# Editing a nanobody against a bacterial DUF1540 protein

The starting design is a 113-residue nanobody that sits mainly on the loops of its target, a bacterial DUF1540 domain-containing protein. No one has measured binding here, so every structure and outcome below is a computed prediction.

Target sequence: MSELTCGVSNCTYNKDCCCCKGDIMVGGKHACDCDNTCCESFHKRSGDSFTSAVSHPSKTISIDCEAVKCVYNSDYRCHADHVDIKGGNAGTSMETLCATFKEK

Starting nanobody: QVQLQESGGGLVQPGGSLRLSCAASGTIFLEYRTGWYRQAPGKERELVASIKRDGSIKYAESVEGRFTISRDNVKNTLYLQMNSLKPEDTAMYYCRDLLRDSWGQGTQVTVSS

Here is the predicted structure of the unmutated complex.
Amino acid sequence: MSELTCGVSNCTYNKDCCCCKGDIMVGGKHACDCDNTCCESFHKRSGDSFTSAVSHPSKTISIDCEAVKCVYNSDYRCHADHVDIKGGNAGTSMETLCATFKEK
Amino acid sequence: QVQLQESGGGLVQPGGSLRLSCAASGTIFLEYRTGWYRQAPGKERELVASIKRDGSIKYAESVEGRFTISRDNVKNTLYLQMNSLKPEDTAMYYCRDLLRDSWGQGTQVTVSS
């Protein structure tokens, strides 16, 4: 489990810079830097009538990660103490990135 | 301190051209994904063009073929060349450094006859 700060404020799962989804997938199978990573779990917020139980924001989250060249990746899981996701105003997941990525 | 500063906006007739610049200062180097966003009144801020560290470029569908993004790493400056401007391009244009989540103050582009 890692602490997460999510700057993607227009994601439906974002509340107070935390993620309410419980787990996320970071993409970037061939990434050699943060530019080629993304949060694949991103879903753009589009309505105001949603009242369901996305109500458990947590500072810690389980992070699956395809970016195998990252020093924090072990067996497709992130083991960083803190992960920072960037890309507010994103239209798609490809406009986000994992700012914590560090190449081996 | 202002670390990103846009310039080059203005009033232009349809079919005209403008070149926007974004100068980075302080400890910001335009090394990673940077880009231009725009926001028209009553609309969400949207991506116009971005350029990655490896030089790969993405354009919004509405501007592809008309706008060109470029970056000068020596001058630490990001550019947007806007050709064949249309009234729907009217917006406040912002540059952004994605990694640092940094925005400029914006430069207004108005396309009207």
């Amino acid at each position: 489990m890692s602490e997460l700060t999510c700057g993607v404020s227009n994601c439906t799962y974002n509340k107070d810079c935390c993620c309410c989804k419980g787990d996320i997938m970071v993409g970037g199978k061939h990434a050699c830097d943060c530019d080629n990573t993304c949060c694949e779990s991103f879903h753009k917020r589009s309505g105001d009538s949603f009242t369901s139980a996305v109500s458990h924001p947590s500072k810690t989250i389980s992070i699956d990660c395809e970016a195998v060249k990252c020093v924090y990746n072990s067996d497709y899981r992130c083991h960083a103490d803190h992960v920072d996701i960037k890309g507010g105003n994103a239209g798609t997941s490809m406009e986000t990135l994992c700012a914590t990525f560090k190449e081996k | 301190q202002v670390q990103l500063q846009e310039s080059g906006g203005g009033l232009v007739q349809p079919g005209g051209s403008l070149r926007l610049s974004c100068a980075a200062s302080g400890t910001i180097f335009l090394e990673y994904r940077t880009g231009w966003y725009r926001q028209a009144p009553g609309k969400e801020r949207e991506l116009v063009a971005s350029i990655k560290r490896d030089g790969s470029i993405k354009y919004a569908e509405s501007v592809e073929g008309r706008f060109t993004i470029s970056r000068d790493n020596v001058k630490n400056t990001l550019y947007l060349q806007m050709n064949s401007l249309k009234p729907e391009d009217t917006a406040m244009y912002y540059c952004r450094d994605l990694l640092r989540d940094s925005w400029g103050q914006g430069t207004q582009v108005t396309v009207s006859s």

Numbering is sequential along each chain, without an antibody scheme. The binder's CDR1 and CDR2 face the target's Cys34, Asp35 and Asn36, while CDR3 reaches Lys86, Gly88, Leu97 and Ala99. The binder's framework joins in too, with Glu44 forming a salt bridge to target Lys44 and Leu47 resting against target Glu95.

Each variant is built from the best design so far, which I call the reference, and compared with it.

## CDR1 and CDR2 at the target's Asp35 loop

The p.Arg53Gln variant is built from the starting design and is predicted to be the weaker binder. In the reference, this CDR2 arginine hydrogen-bonds to target Asp35 through its backbone, and with glutamine the complex has no dependable placement. Glutamine has the same backbone, so that bond doesn't explain the drop. Losing a positive charge near an acidic loop might.

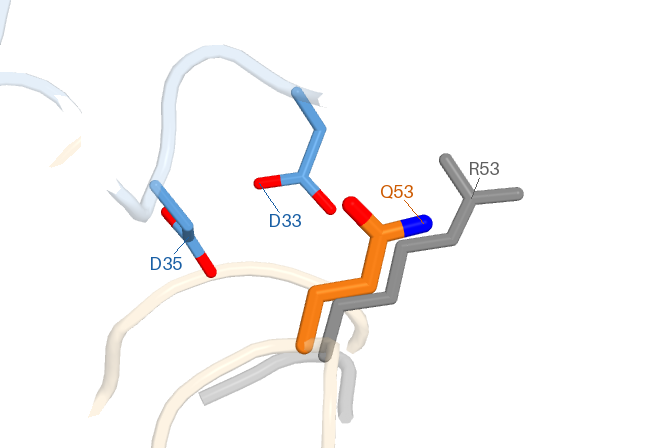
The p.Arg53Gln site beside target Asp33 and Asp35, with the old side chain in gray, the new one in orange and target residues in blue. Here and below, any dashes link polar atoms that lie close in one sampled model; a bond that most other predictions lack is treated as absent in the text.

Together, p.Tyr32Arg, p.Arg33Leu and p.Arg96Leu seem to strongly disfavor complex formation in the model. Binder Tyr32 normally lies against target Cys34 and Asp35. Its neighbor Arg33 hydrogen-bonds with Asp35 and the Met94 backbone and touches Leu97, while CDR3's Arg96 bonds to the target's Gly88 backbone. Leucine side chains cannot make such bonds, but with three edits at once, the uncertain docking can't be traced to any one.

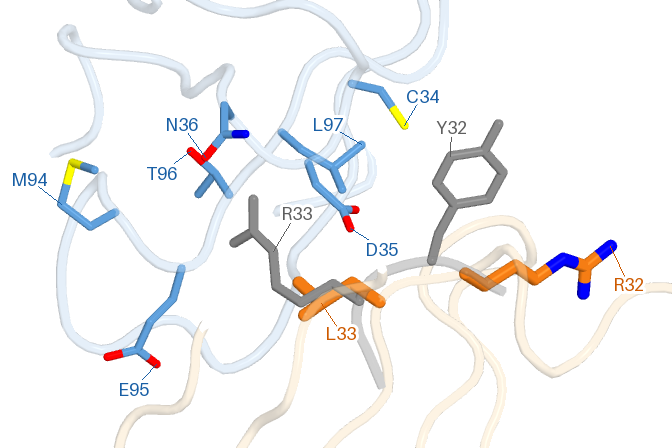
The p.Arg33Leu and p.Tyr32Arg edits laid onto the reference pose, near target Cys34, Asp35, Met94 and Leu97.

Introduced into this binder, p.Arg53Asn is a predicted setback. The variant finds no clear position on the target, leaving the backbone bond to target Asp35 unconfirmed. Asparagine is a shorter neutral amide than glutamine, and the matching outcome suggests that polarity alone can't stand in for arginine.

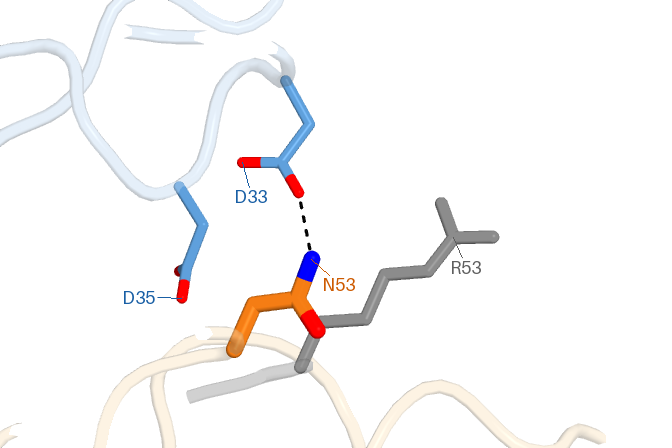
The p.Arg53Asn site with target Asp33 and Asp35.

The p.Tyr32Gly variant is also expected to bind more weakly than the reference. Glycine removes the CDR1 ring that covers target Cys34 and Asp35, and the model no longer settles on an arrangement. Lost contact surface and a floppier loop are both plausible causes.

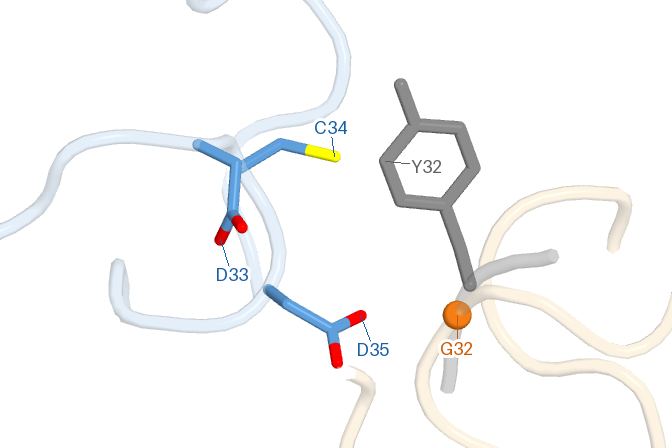
The p.Tyr32Gly site facing target Asp33, Cys34 and Asp35.

Relative to the reference, p.Tyr32Asn seems to disfavor the modelled complex by a wide margin, again with unreliable docking. A small polar amide is probably a poor substitute for a broad ring over target Cys34 and Asp35. The contacts don't say why its penalty is larger than glycine's.

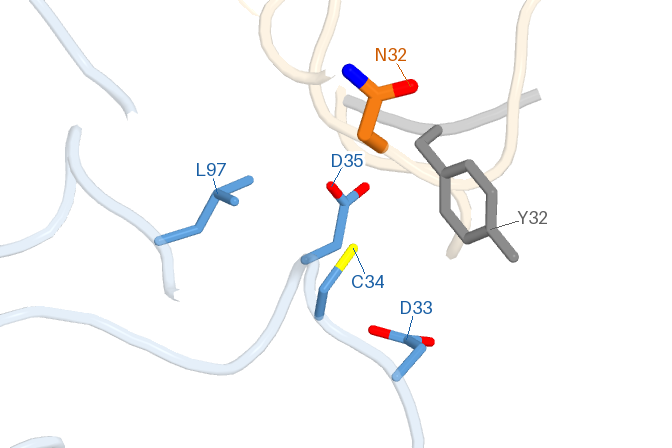
The p.Tyr32Asn site with target Asp33, Cys34, Asp35 and Leu97.

## CDR3 between the target's Lys86 and Leu97

In this binder, p.Leu98Trp is a predicted improvement and becomes the reference. Leucine at this CDR3 position only leans on target Leu97. Tryptophan keeps that contact and adds a hydrogen bond to the target's Glu95 backbone, which suits a large nonpolar ring carrying an NH donor.

The surroundings shift as well. Binder Tyr37 gains a hydrogen bond to target Glu95, binder Trp103 meets target Asn89, and binder Leu99 loses touch with target Cys34. Some of the benefit may therefore come from how the framework now sits.

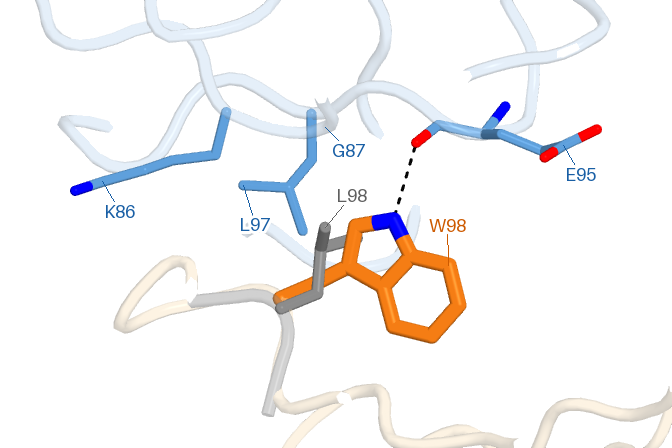
The p.Leu98Trp site among target Lys86, Gly87, Glu95 and Leu97.

Built from this new reference, the p.Asp101Tyr variant is predicted to be a much weaker binder. The CDR3 aspartate lies against target Lys86, and with tyrosine the docking becomes uncertain. My reading is that a bulky neutral ring fits poorly where an acid can complement the lysine, although no salt bridge is modelled there.

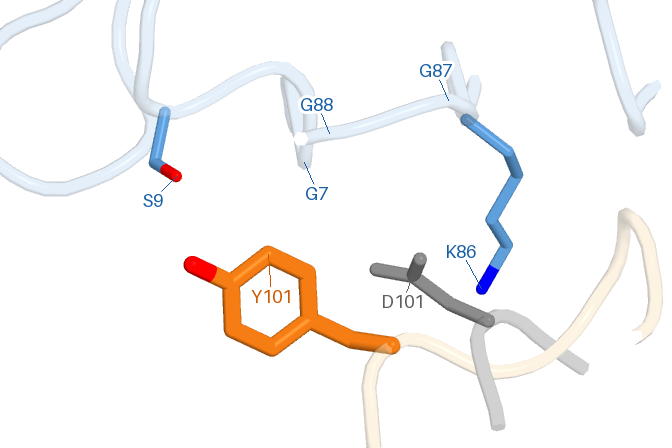
The p.Asp101Tyr edit overlaid on the reference pose, near target Gly7, Lys86, Gly87 and Gly88.

The combination of p.Arg53Lys, p.Arg96Lys and p.Trp98Met seems to work heavily against the predicted complex. No trustworthy arrangement replaces the reference contacts with target Asp35, Gly87, Gly88, Glu95 and Leu97. Both lysines preserve charge, whereas methionine gives up the ring and its donor. That makes binder position 98 a suspect, but this variant doesn't isolate it.

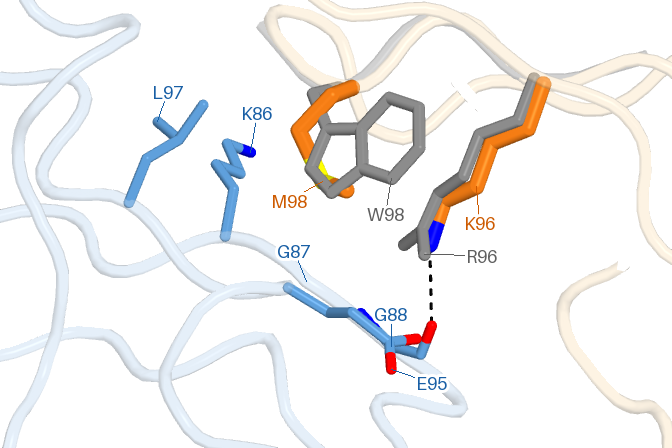
The p.Trp98Met and p.Arg96Lys sites with target Gly87, Gly88, Glu95 and Leu97.

## Around the target's Cys34, Asn36 and Ala99

On its own, p.Tyr32Phe is roughly neutral for predicted binding, so the reference keeps tyrosine. Phenylalanine covers target Asp33, Cys34 and Asp35, just as tyrosine does in the current reference. Read alongside glycine and asparagine, this suggests that the ring does the work and the hydroxyl is dispensable.

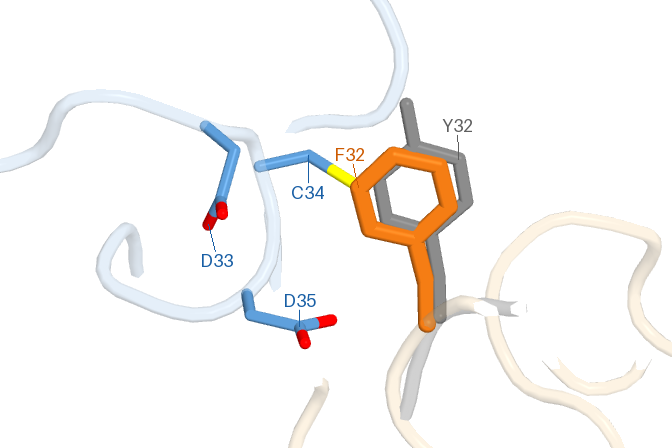
The p.Tyr32Phe site against target Asp33, Cys34 and Asp35.

The variant carrying p.Tyr32Gln, p.Leu99His and p.Asp101Leu is computed to bind far more weakly, and its placement is unresolved. It removes the ring over target Asp33 to Asp35, puts a polar group by target Ala99 and takes away the acid next to target Lys86. Any of these could contribute.

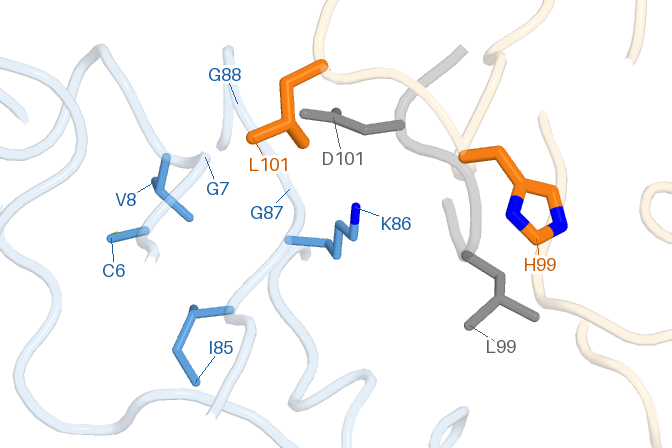
The p.Asp101Leu and p.Leu99His edits laid onto the reference pose, with target Gly7, Val8, Ile85, Lys86 and Gly87.

Compared with the reference, p.Lys52Arg seems to sharply disfavor the modelled complex. This CDR2 lysine runs along target Asp35 and hydrogen-bonds to Asn36, while arginine yields no convincing fit. The charge is unchanged, so the site may depend on lysine's reach and compact tip.

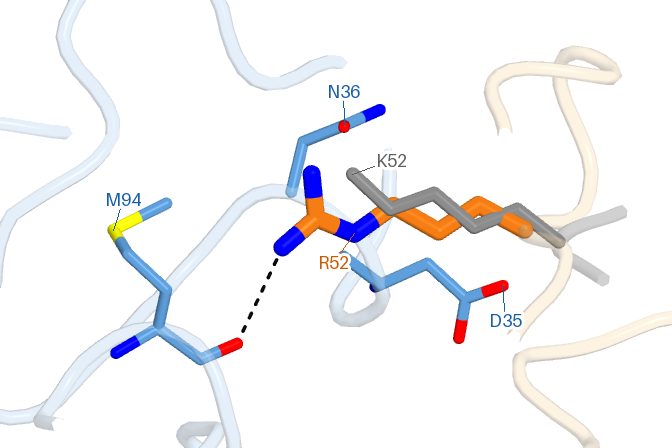
The p.Lys52Arg site with target Asp35, Asn36 and Met94.

At the same position, p.Lys52Tyr is a large predicted setback, with no well-defined complex. Tyrosine can donate a hydrogen bond, but its rigid ring probably can't follow lysine's path past target Asp35 to Asn36. Both replacements are bulkier than lysine, which points to a shape requirement.

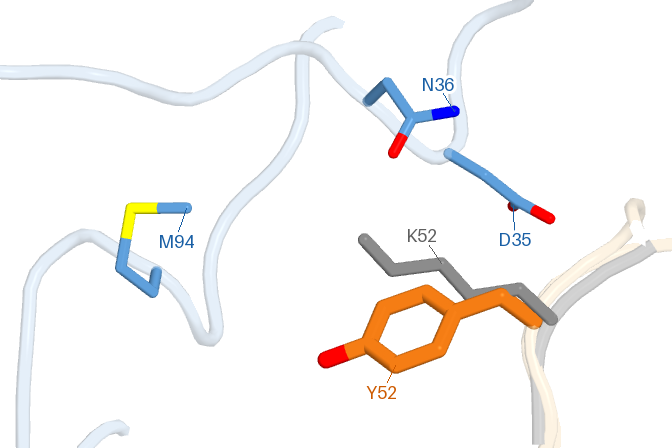
The p.Lys52Tyr edit overlaid on the reference pose, beside target Asp35, Asn36 and Met94.

The p.Leu99Asp variant is expected to be much the weaker binder. Binder Leu99 makes a nonpolar contact with target Ala99, and the aspartate version can't be placed reliably. A carboxylate is costly to desolvate against a methyl group, and the target's acidic loop nearby may repel it too.

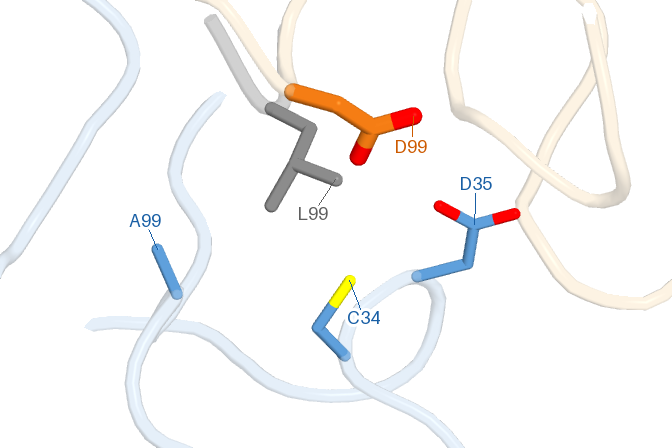
The p.Leu99Asp edit laid onto the reference pose, near target Cys34, Asp35 and Ala99.

Next door, p.Trp98His seems to strongly disfavor association in the prediction, leaving the binding mode unclear. Histidine can also offer a ring NH, but it is smaller and more polar. Tryptophan's advantage thus probably lies in covering target Leu97 while also reaching the Glu95 backbone.

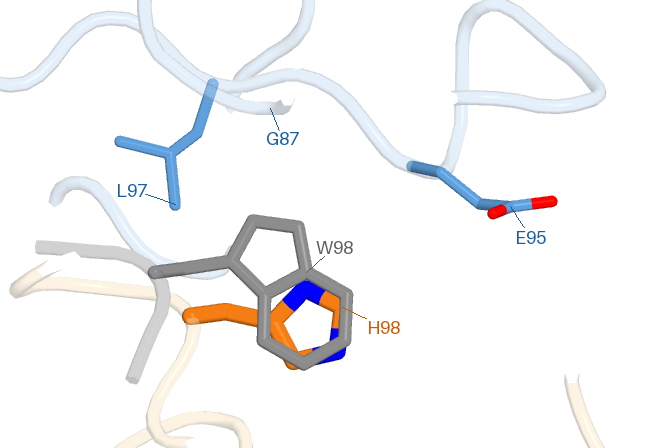
The p.Trp98His site with target Gly87, Glu95 and Leu97.

## CDR2 and the target's Gly87–Gly88 stretch

Introduced into the reference, p.Arg53Tyr is a major setback for predicted binding. As with the amides, the model can't establish a complex that retains the backbone bond to target Asp35. Every neutral replacement here does worse, consistent with a useful positive charge, though the contacts don't explain tyrosine's larger penalty.

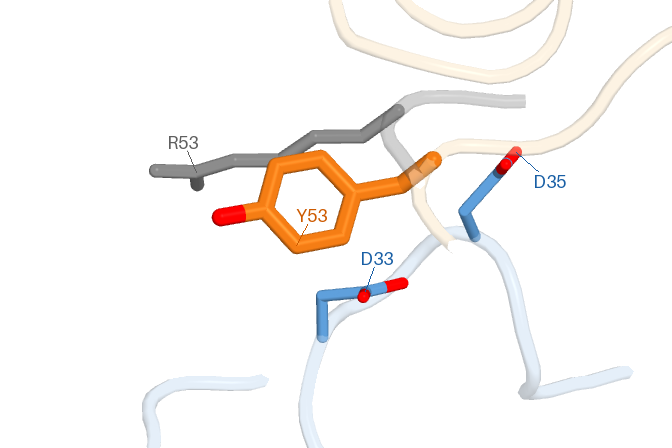
The p.Arg53Tyr site next to target Asp33 and Asp35.

The variant combining p.Tyr32His, p.Asp54Glu and p.Asp101Tyr is predicted to bind far more weakly and has no settled orientation. Histidine changes the ring over target Asp33 to Asp35, and binder Asp54 only grazes target Asn36 to begin with. Since p.Asp101Tyr beside target Lys86 is very damaging alone, it could account for the result, which says little about the other two edits.

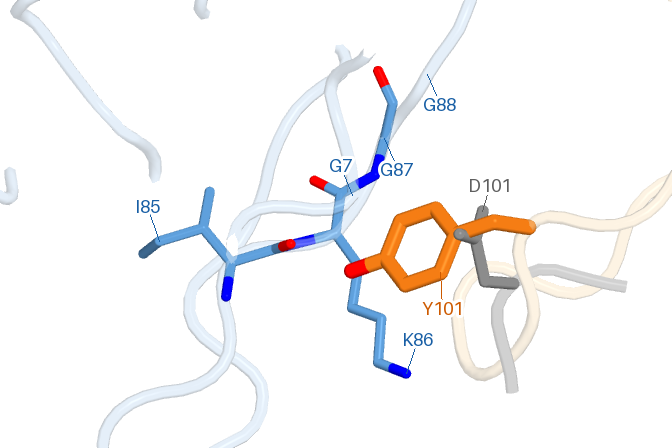
The p.Asp101Tyr edit of this variant overlaid on the reference pose, with target Gly7, Ile85, Lys86, Gly87 and Gly88.

Taken alone, p.Arg96Lys seems to favor complex formation in the model, and it becomes the reference. Binder Arg96 touches target Gly87 and Gly88 and bonds to the Gly88 backbone, whereas lysine keeps only the Gly87 contact. Meanwhile, binder Asp101 gains hydrogen bonds to the backbone of both glycines.

The slimmer lysine may let the aspartate approach this loop, where the absence of side chains leaves the backbone accessible. The same edit appears in the poorly performing variant with p.Arg53Lys and p.Trp98Met, so a combined result can hide a useful edit.

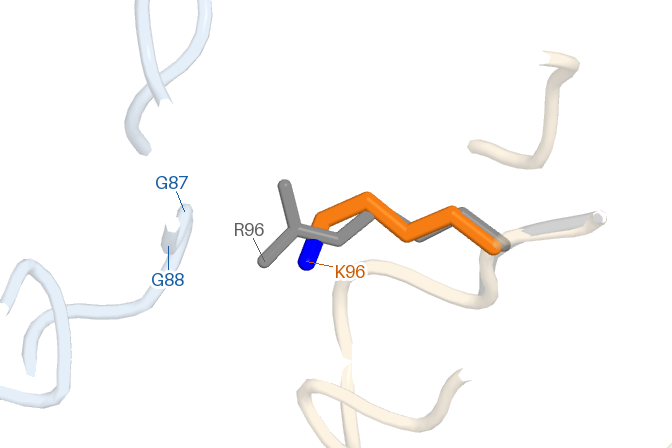
The p.Arg96Lys site facing target Gly87 and Gly88.

Added together, p.Tyr32His, p.Ile57Thr and p.Asp101Glu are a predicted improvement, and all three are carried forward. Binder His32 still lies against target Cys34 and Asp35, though it loses Asp33. Position 57 in CDR2 has no consistent target contact before or after.

Binder Glu101 keeps the Lys86 contact and the backbone bonds to Gly87 and Gly88, and now also rests against target Gly7 and Gly87. An acid with one more methylene is an appealing explanation, but none of these edits is tested alone, so the credit belongs to the set.

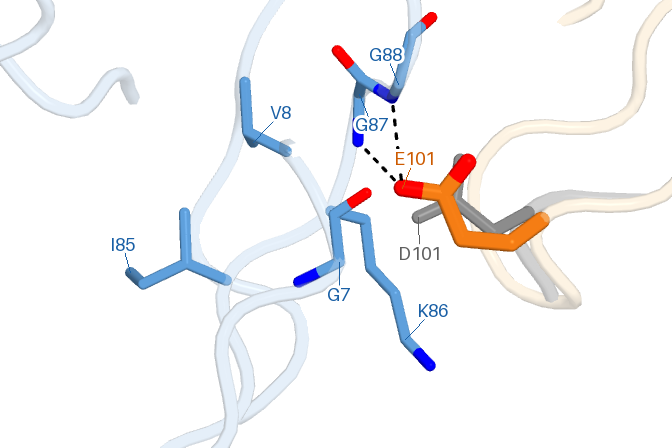
The p.Asp101Glu site among target Gly7, Val8, Lys86, Gly87 and Gly88.

## The whole interface

That last variant is the best design overall, carrying p.Tyr32His, p.Ile57Thr, p.Arg96Lys, p.Leu98Trp and p.Asp101Glu. It is predicted to bind far better than the starting design, although confidence in the modelled interface is only moderate.

Final nanobody: QVQLQESGGGLVQPGGSLRLSCAASGTIFLEHRTGWYRQAPGKERELVASIKRDGSTKYAESVEGRFTISRDNVKNTLYLQMNSLKPEDTAMYYCKDWLRESWGQGTQVTVSS

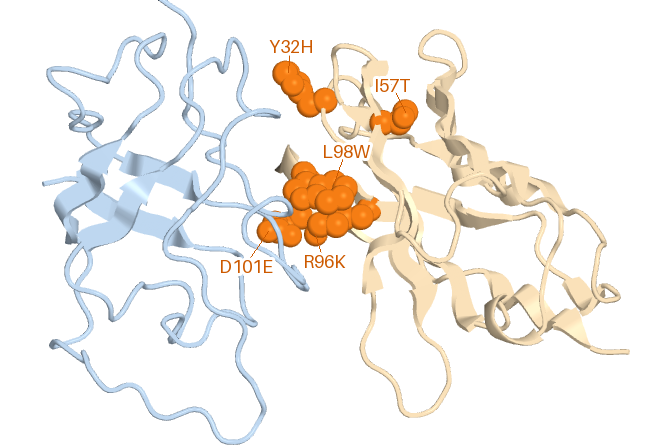
The whole final complex, with the target in pale blue, the binder in pale orange and side chains that differ from the start as orange spheres.

At the target's Cys34 to Asn36 loop, the predictions favor an aromatic ring at binder position 32, with tyrosine and phenylalanine about equal and histidine accepted in combination. They also favor keeping binder Lys52 and Arg53. Binder Arg33 holds its bonds to target Asp35 and Met94 in the final model, though it is never edited alone.

On the CDR3 side, they favor binder Trp98 against target Glu95 and Leu97, a nonpolar Leu99 against target Ala99, and Lys96 with an acid at 101 along target Lys86 to Gly88. The binder's framework supports these through Tyr37, Glu44, Leu47 and Trp103.

The binder edits that the predictions argue against are small nonaromatic residues at 32, bulkier groups at 52, neutral replacements at 53, a smaller ring at 98, an acid at 99 and tyrosine at 101.